Scientist: What is the target, and where does the binder sit?

Colleague: The target is bacterial uL22, a protein of the large ribosomal subunit. The binder, a nanobody, is modelled against two helical stretches and an adjoining loop. Every structure and binding outcome here comes from computational prediction rather than measurement.

Scientist: The target sequence is: MESKAIVRYVGITPRKVRLVSDLVRGKSITQALTILKFSTRKRTAKTISTLLESAMANAEQKGRIDVDNLFVKTLLVDQGPTLKRFTSRAKGQGMRILKKTSHISVVLEEK

The starting nanobody is: AVQLQASGGGFVQPGGSLRLSCAASGFTSRISYDNWFRQAPGKEREFVSEIMGLSGITYYADSVKGRFTISRDNSKNTVYLQMNSLRAEDTATYYCAKRVLNYKTGKLETYWGQGTQVTVSS

The two are predicted to dock like this:
């Protein structure tokens, strides 16, 4: 049994997402959520945790699951569009900054 | 300290109804699977019902389908088992259980409440 979830247009760079996603790829879901709970990269970890929980809910809809045997089979981080953002500066002229975004997808597998 | 308190058992005539409650305290993870089990004297503990943690989808043992309903009130941290059309074979000690991610161990662990007695007799 497999379940999937995706989140798009995440305002975290792909490099920052991959630093955390690499730690949980291939882990059991309980281990992955535990790693994310104690991550120092709180925003990224919250984003990935929410995605994993969405995939778990999708798995539950397919039938009774054995959570102890549910694993992060794939966890992919793709670059999304780069957004132009403007910030306030003293005395008027905004500065353009470029913000990379990410698309993150997960497949959970019950073994 | 985590605690589960089951209540609502009692004596009832066949065809009657009872509602069991399982109040939870001290749990911090939202990843939780809530269950009812029962054990009649001389028998093994058997599954009665489950409500899934994230989706809220419910499951029932065949022997209770259509008669029992599990539900959850997250604002009260309480799980209920509405038991209708009770039969003598439903006589048992009913236990609630919660399967919860324990961040210290990194595992989904089972916690049991104290049982509540349900007796169905004429």
């Amino acid at each position: 049994m497999e379940s999937k979830a995706i989140v798009r247009y995440v305002g975290i760079t792909p490099r920052k997402v991959r630093l955390v996603s690499d730690l949980v790829r291939g882990k059991s879901i309980t281990q992955a959520l535990t790693i994310l709970k104690f991550s120092t990269r709180k925003r990224t970890a919250k984003t990935i945790s929410t995605l994993l929980e969405s995939a778990m809910a999708n798995a539950e809809q397919k039938g009774r699951i054995d959570v102890d045997n549910l694993f992060v089979k794939t966890l992919l981080v793709d670059q999304g569009p780069t957004l132009k953002r403007f910030t306030s500066r003293a005395k008027g002229q905004g500065m353009r900054i470029l913000k990379k975004t990410s698309h993150i997808s997960v497949v959970l597998e019950e073994k | 300290a985590v605690q589960l308190q089951a209540s609502g058992g009692g004596f009832v005539q066949p065809g009657g109804s009872l509602r069991l409650s399982c109040a939870a305290s001290g749990f911090t993870s939202r990843i939780s699977y809530d269950n009812w089990f029962r054990q009649a004297p001389g028998k093994e503990r058997e599954f009665v019902s489950e409500i899934m943690g994230l989706s809220g989808i419910t499951y029932y043992a065949d022997s209770v389908k259509g008669r029992f309903t599990i539900s959850r009130d997250n604002s009260k941290n309480t799980v209920y088992l509405q038991m209708n059309s009770l039969r003598a074979e439903d006589t048992a000690t009913y236990y609630c259980a919660k399967r919860v991610l324990n961040y210290k161990t990194g595992k989904l662990e089972t916690y049991w409440g104290q049982g509540t007695q349900v007796t169905v007799s004429s």

Numbering runs sequentially along each chain, without an antibody scheme. Each variant is made from the parent, the best design so far.

In the binder, Y33 hydrogen-bonds to target E60 and rests against E60 and V67, while Y59 lies on target G63 and R64 and bonds to the R64 backbone. What is the expected effect of Y33R/Y59G?

Colleague: It is expected to diminish binding greatly. R33 only grazes target D66, G59 has no steady contact, and binder F47 leaves target R64. Losing two aromatic surfaces probably strips away packing, though neither substitution can be blamed separately.

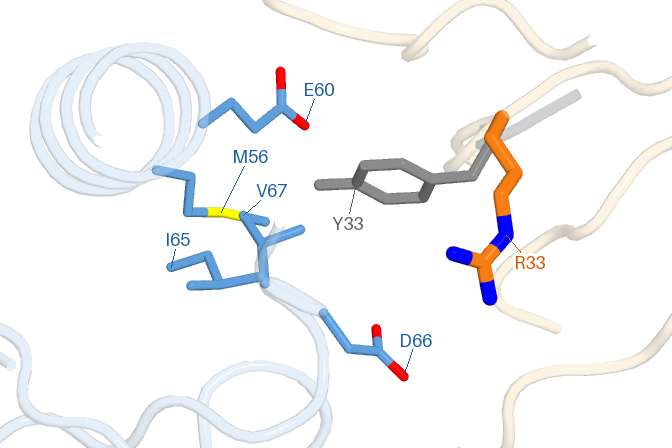
Y33R near target E60, D66 and V67, with the old side chain gray, the new one orange and target residues blue. Throughout, dashed lines are the polar contacts of just the one model drawn; the description keeps to bonds found in a majority of the models.

Scientist: Binder M52 and S55 both touch target E60, and S55 hydrogen-bonds to it through backbone and side chain. How would you categorise M52K/S55H?

Colleague: Affinity-reducing, by prediction. K52 forms a salt bridge with E60, but H55 trades the serine's bonds for contact with target A57, and binder L54 loses target M56 and A57. The new charge pair apparently cannot make up for those losses.

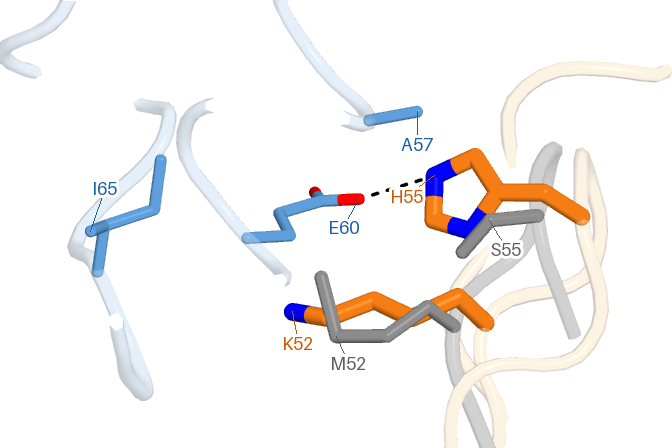
M52K/S55H near target A57, E60 and I65, with the old binder laid onto the new pose.

Scientist: In the binder's CDR3 loop, L101 nestles against target T30 and L33. Does L101F reduce binding?

Colleague: Yes, predicted binding falls sharply. No reliable pose emerges, so there are no new contacts to interpret. The ring may be too bulky for this spot.

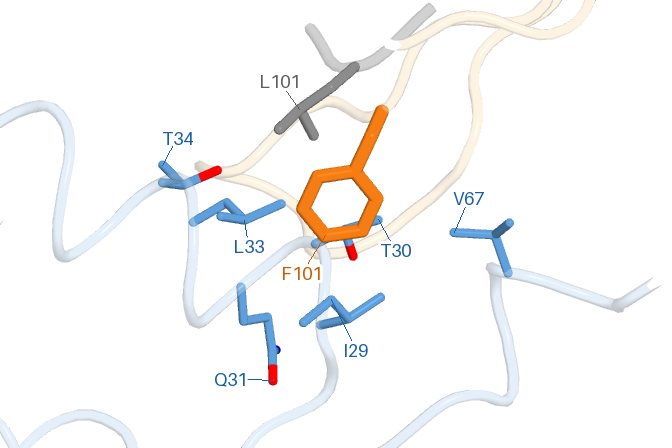
L101F laid onto the parent's pose, near target T30, L33 and T34.

Scientist: G53, in the binder's CDR2, just brushes target E60. What should G53R do?

Colleague: It is expected to weaken binding greatly, and again the complex cannot be placed with confidence. Arginine looks attractive beside a glutamate, but the loop may need glycine's small size or backbone freedom.

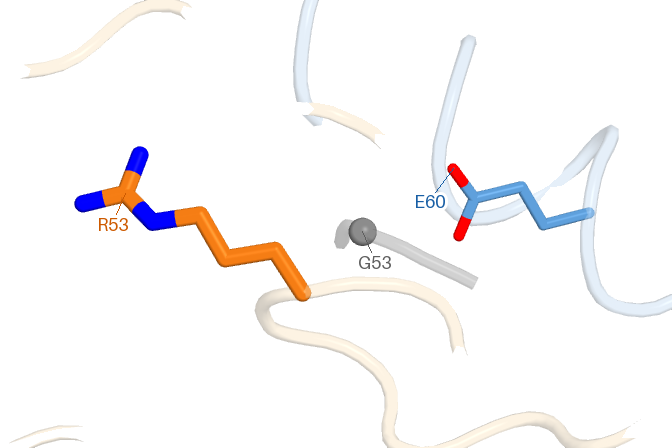
G53R laid onto the parent's pose, near target E60.

Scientist: Binder I57 leans on target Q61. Is I57K affinity-enhancing, affinity-reducing or neutral?

Colleague: It is predicted to be affinity-enhancing, and this variant becomes the parent. K57 keeps the contact and adds a hydrogen bond to the Q61 backbone. A flexible chain with a charged tip plausibly suits this polar helix end better than isoleucine does.

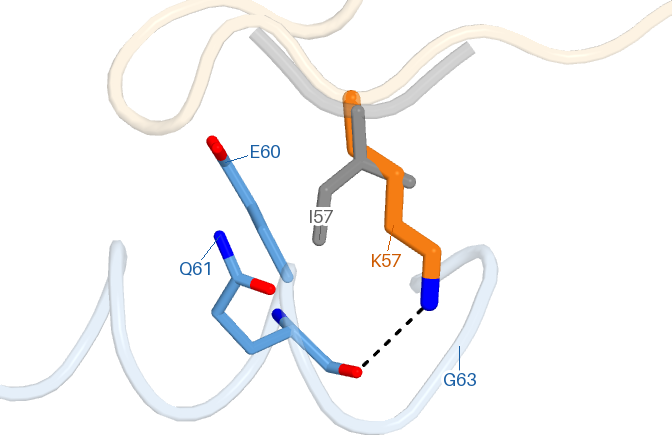
I57K beside target E60, Q61 and G63.

Scientist: Binder Y103 spans target T34, K37 and F38. Does Y103L reduce binding?

Colleague: Yes, the computed loss is large. L103 touches target L33 and K37, and its backbone bonds to T34, but the packing against T34 and F38 is gone. Binder I31 also loses target L33. Leucine probably cannot cover this helix face as a broad ring does.

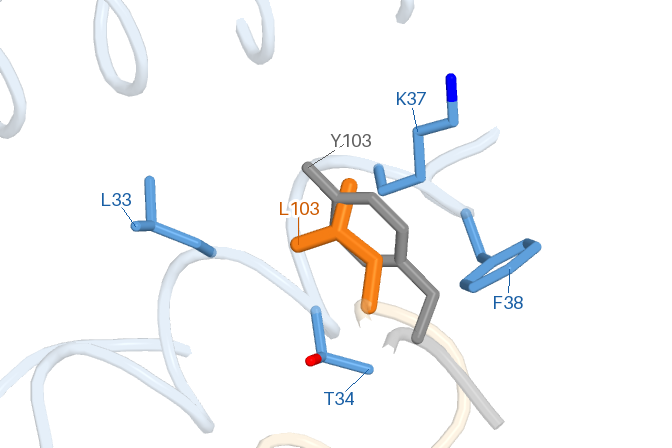
Y103L against target L33, T34, K37 and F38.

Scientist: In this parent, which carries K57, binder L101 still meets target T30 and L33. What is expected of L101F here?

Colleague: It is expected to diminish binding. F101 keeps both contacts, but binder Y103 exchanges its packing on target T34 and F38 for contact with L33 and a backbone hydrogen bond to T34. Binder I31 also loses target E53. The larger residue seems to fit at its neighbours' expense.

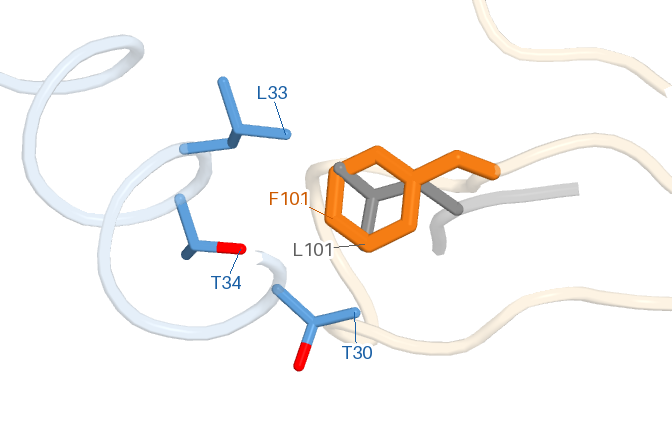
L101F beside target T30, L33 and T34.

Scientist: R30, in the binder's CDR1, forms a salt bridge with target E53. Which category does R30N fall into?

Colleague: Affinity-neutral in the predictions, so the parent keeps R30. N30 hardly reaches E53, which suggests that the bridge adds little, as is common for charge pairs exposed to water.

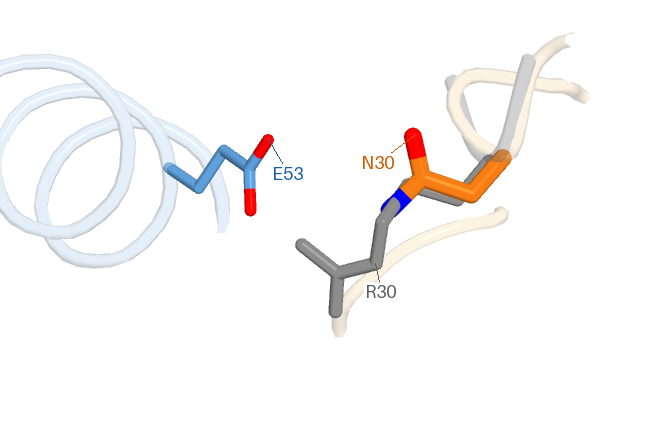
R30N near target E53.

Scientist: Binder V100 has no steady contact with the target. Does V100A reduce binding?

Colleague: No, it increases predicted binding and is carried forward. A100 makes no steady contact either, although binder I31 now reaches target M56. The contacts do not clearly explain the gain; a smaller side chain might let the loops settle differently.

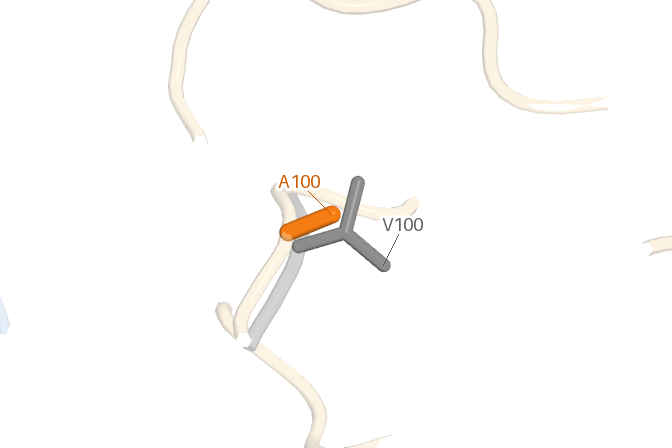
V100A, with no target residue close enough to be drawn.

Scientist: Binder K104 also lacks a steady target contact. What is the expected effect of K104S?

Colleague: Essentially none is expected, and the parent stays. S104 likewise makes no lasting contact, so the charge here probably matters little to the interface.

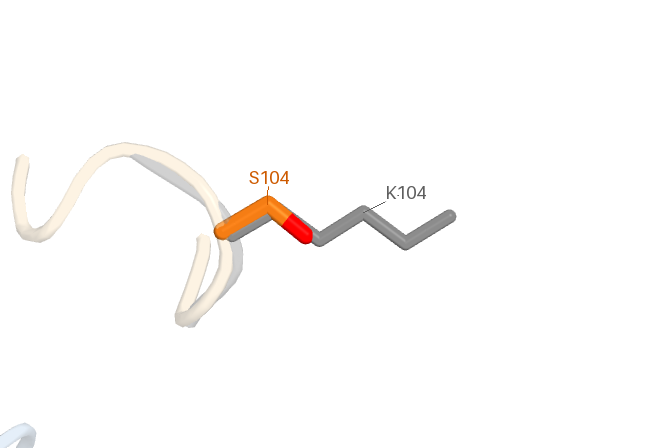
K104S, with no target residue close enough to be drawn.

Scientist: Binder I31 now touches target L33, E53 and M56. How would you classify I31V?

Colleague: As neutral for modelled affinity, so it is not adopted. V31 retains only M56, while binder S55 gains target A57. The contacts made by isoleucine's extra carbon appear dispensable.

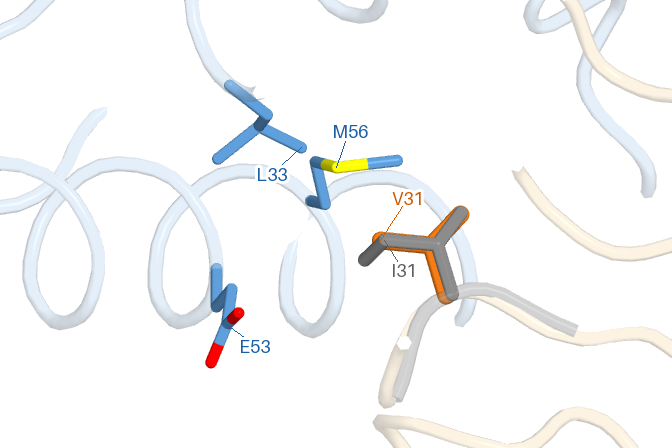
I31V near target L33, E53 and M56.

Scientist: The backbone of binder G106 hydrogen-bonds to target T30. Does G106T weaken binding?

Colleague: No, predicted binding holds, and the parent is unchanged. T106 keeps that bond and adds contact with target T34. Target D68 loses its salt bridge with binder R99 but gains a bond to the backbone of binder L108. These changes may roughly cancel.

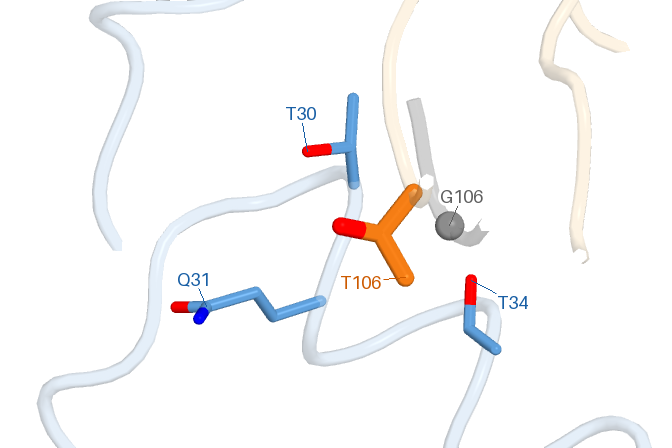
G106T beside target T30, Q31 and T34.

Scientist: Binder I31 contacts target L33, E53 and M56, and binder M52 lies against target E60. What should I31V/M52A do?

Colleague: It is expected to enhance binding, and both substitutions enter the parent. V31 keeps only M56, A52 still touches E60, and binder S55 gains target A57. Since I31V alone is neutral, the gain likely involves M52A, by itself or in combination. Less bulk beside E60 may help, though the contacts do not establish that.

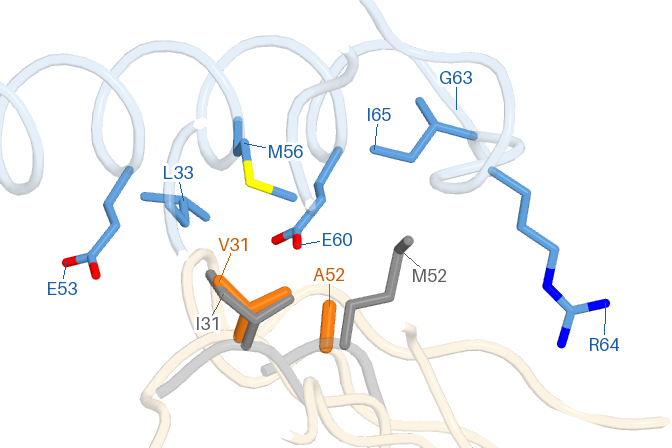
I31V/M52A near target L33, E53, M56, E60 and R64.

Scientist: Binder L108 rests on target V67. Where does L108F fall?

Colleague: It is computed to be affinity-reducing. F108 keeps V67 and adds target T30, and binder V31 gains target E53, so the contacts do not explain the loss. The rigid ring may fit less comfortably than leucine.

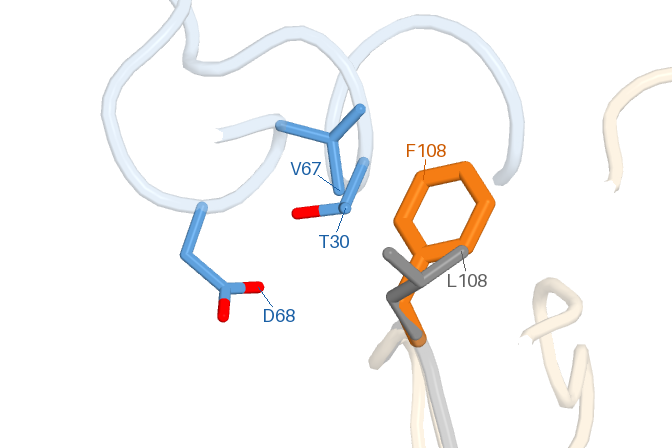
L108F near target T30, V67 and D68.

Scientist: Binder A52 touches target E60. Does A52P reduce binding?

Colleague: No, modelled binding holds, and A52 stays. P52 still meets E60, while binder Y59 shifts its hydrogen bonding from the backbone of target R64 to those of E60 and G63. Binder K57 loses its bond to target Q61, so that bond seems inessential. A compact residue may be enough at position 52.

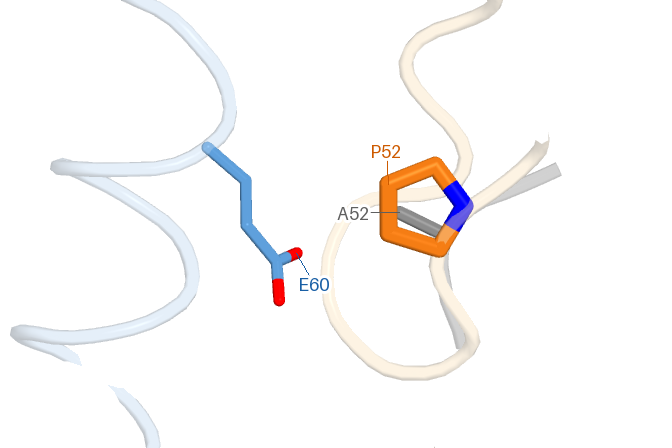
A52P beside target E60.

Scientist: Binder Y59 lies against target R64 and hydrogen-bonds to its backbone. What effect is expected from Y59F?

Colleague: Little or none is expected, so the parent stands. F59 covers target G63 and R64 without the bond, and binder S55 and K57 lose some of their hold on target Q61. The ring probably matters more than its hydroxyl.

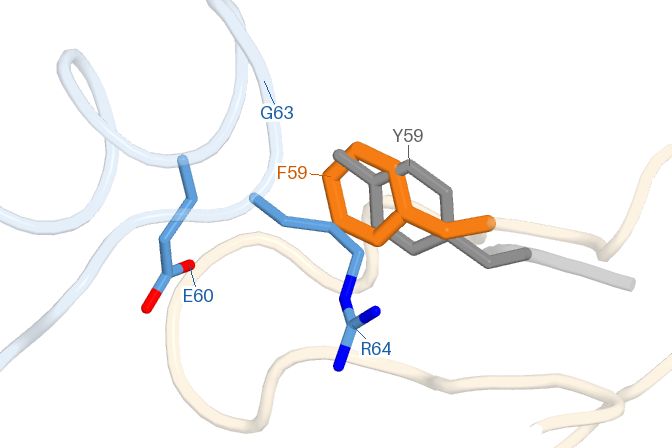
Y59F near target E60, G63 and R64.

Scientist: Starting from that same tyrosine on target R64, how would you categorise Y59W?

Colleague: Affinity-neutral by prediction, and Y59 is retained. W59 spreads over target E60, G63 and R64. However, binder L54 loses target A57, the same Q61 contacts go, and binder R99 approaches the like-charged R64. Broader packing may offset these costs.

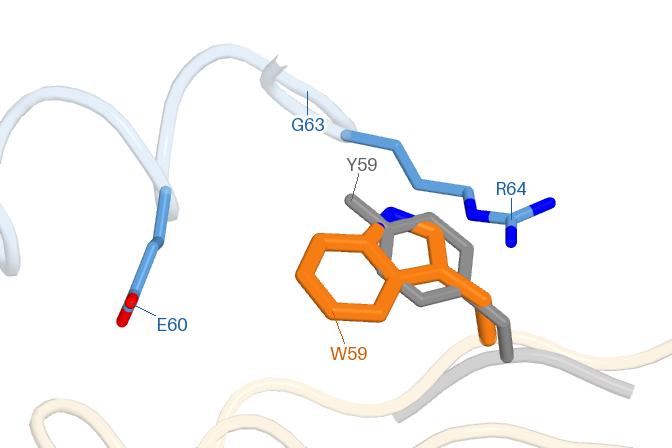
Y59W near target E60, G63 and R64.

Scientist: Which design is best overall?

Colleague: The one carrying I31V/M52A/I57K/V100A. Its predicted binding is far better than the starting design's, and its interface is modelled with confidence.

Its sequence is: AVQLQASGGGFVQPGGSLRLSCAASGFTSRVSYDNWFRQAPGKEREFVSEIAGLSGKTYYADSVKGRFTISRDNSKNTVYLQMNSLRAEDTATYYCAKRALNYKTGKLETYWGQGTQVTVSS

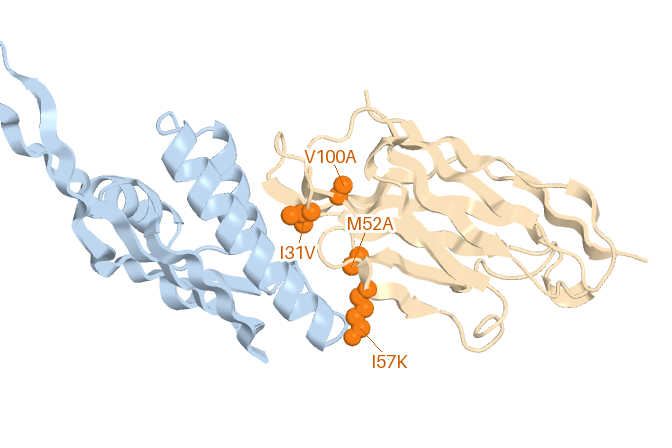
The final complex, with the target pale blue, the binder pale orange and the side chains changed by I31V/M52A/I57K/V100A as orange spheres.

Scientist: What does this target want from a binder?

Colleague: Along the target helix from T30 to F38, the predictions favor leucine at binder position 101 and tyrosine at 103, with another leucine at 108 against target V67. Around target E60, they favor keeping the hydrogen bonds from binder Y33 and S55, although each is changed only as part of a pair. Nearby on the binder, they favor glycine at 53, lysine at 57 and probably a compact residue at 52. Target R64 accepts tyrosine, phenylalanine or tryptophan at binder position 59, and away from direct contact, alanine is preferred to valine at 100.

Binder F47 and E50 also meet target R64, and binder L54 covers target E53, M56 and A57, but no variant substitutes them. Binder positions 30, 31, 104 and 106 tolerate the substitutions tried. The predictions argue against phenylalanine at 101 or 108, leucine at 103, arginine at 53, M52K paired with S55H, and removing the rings at 33 and 59 together.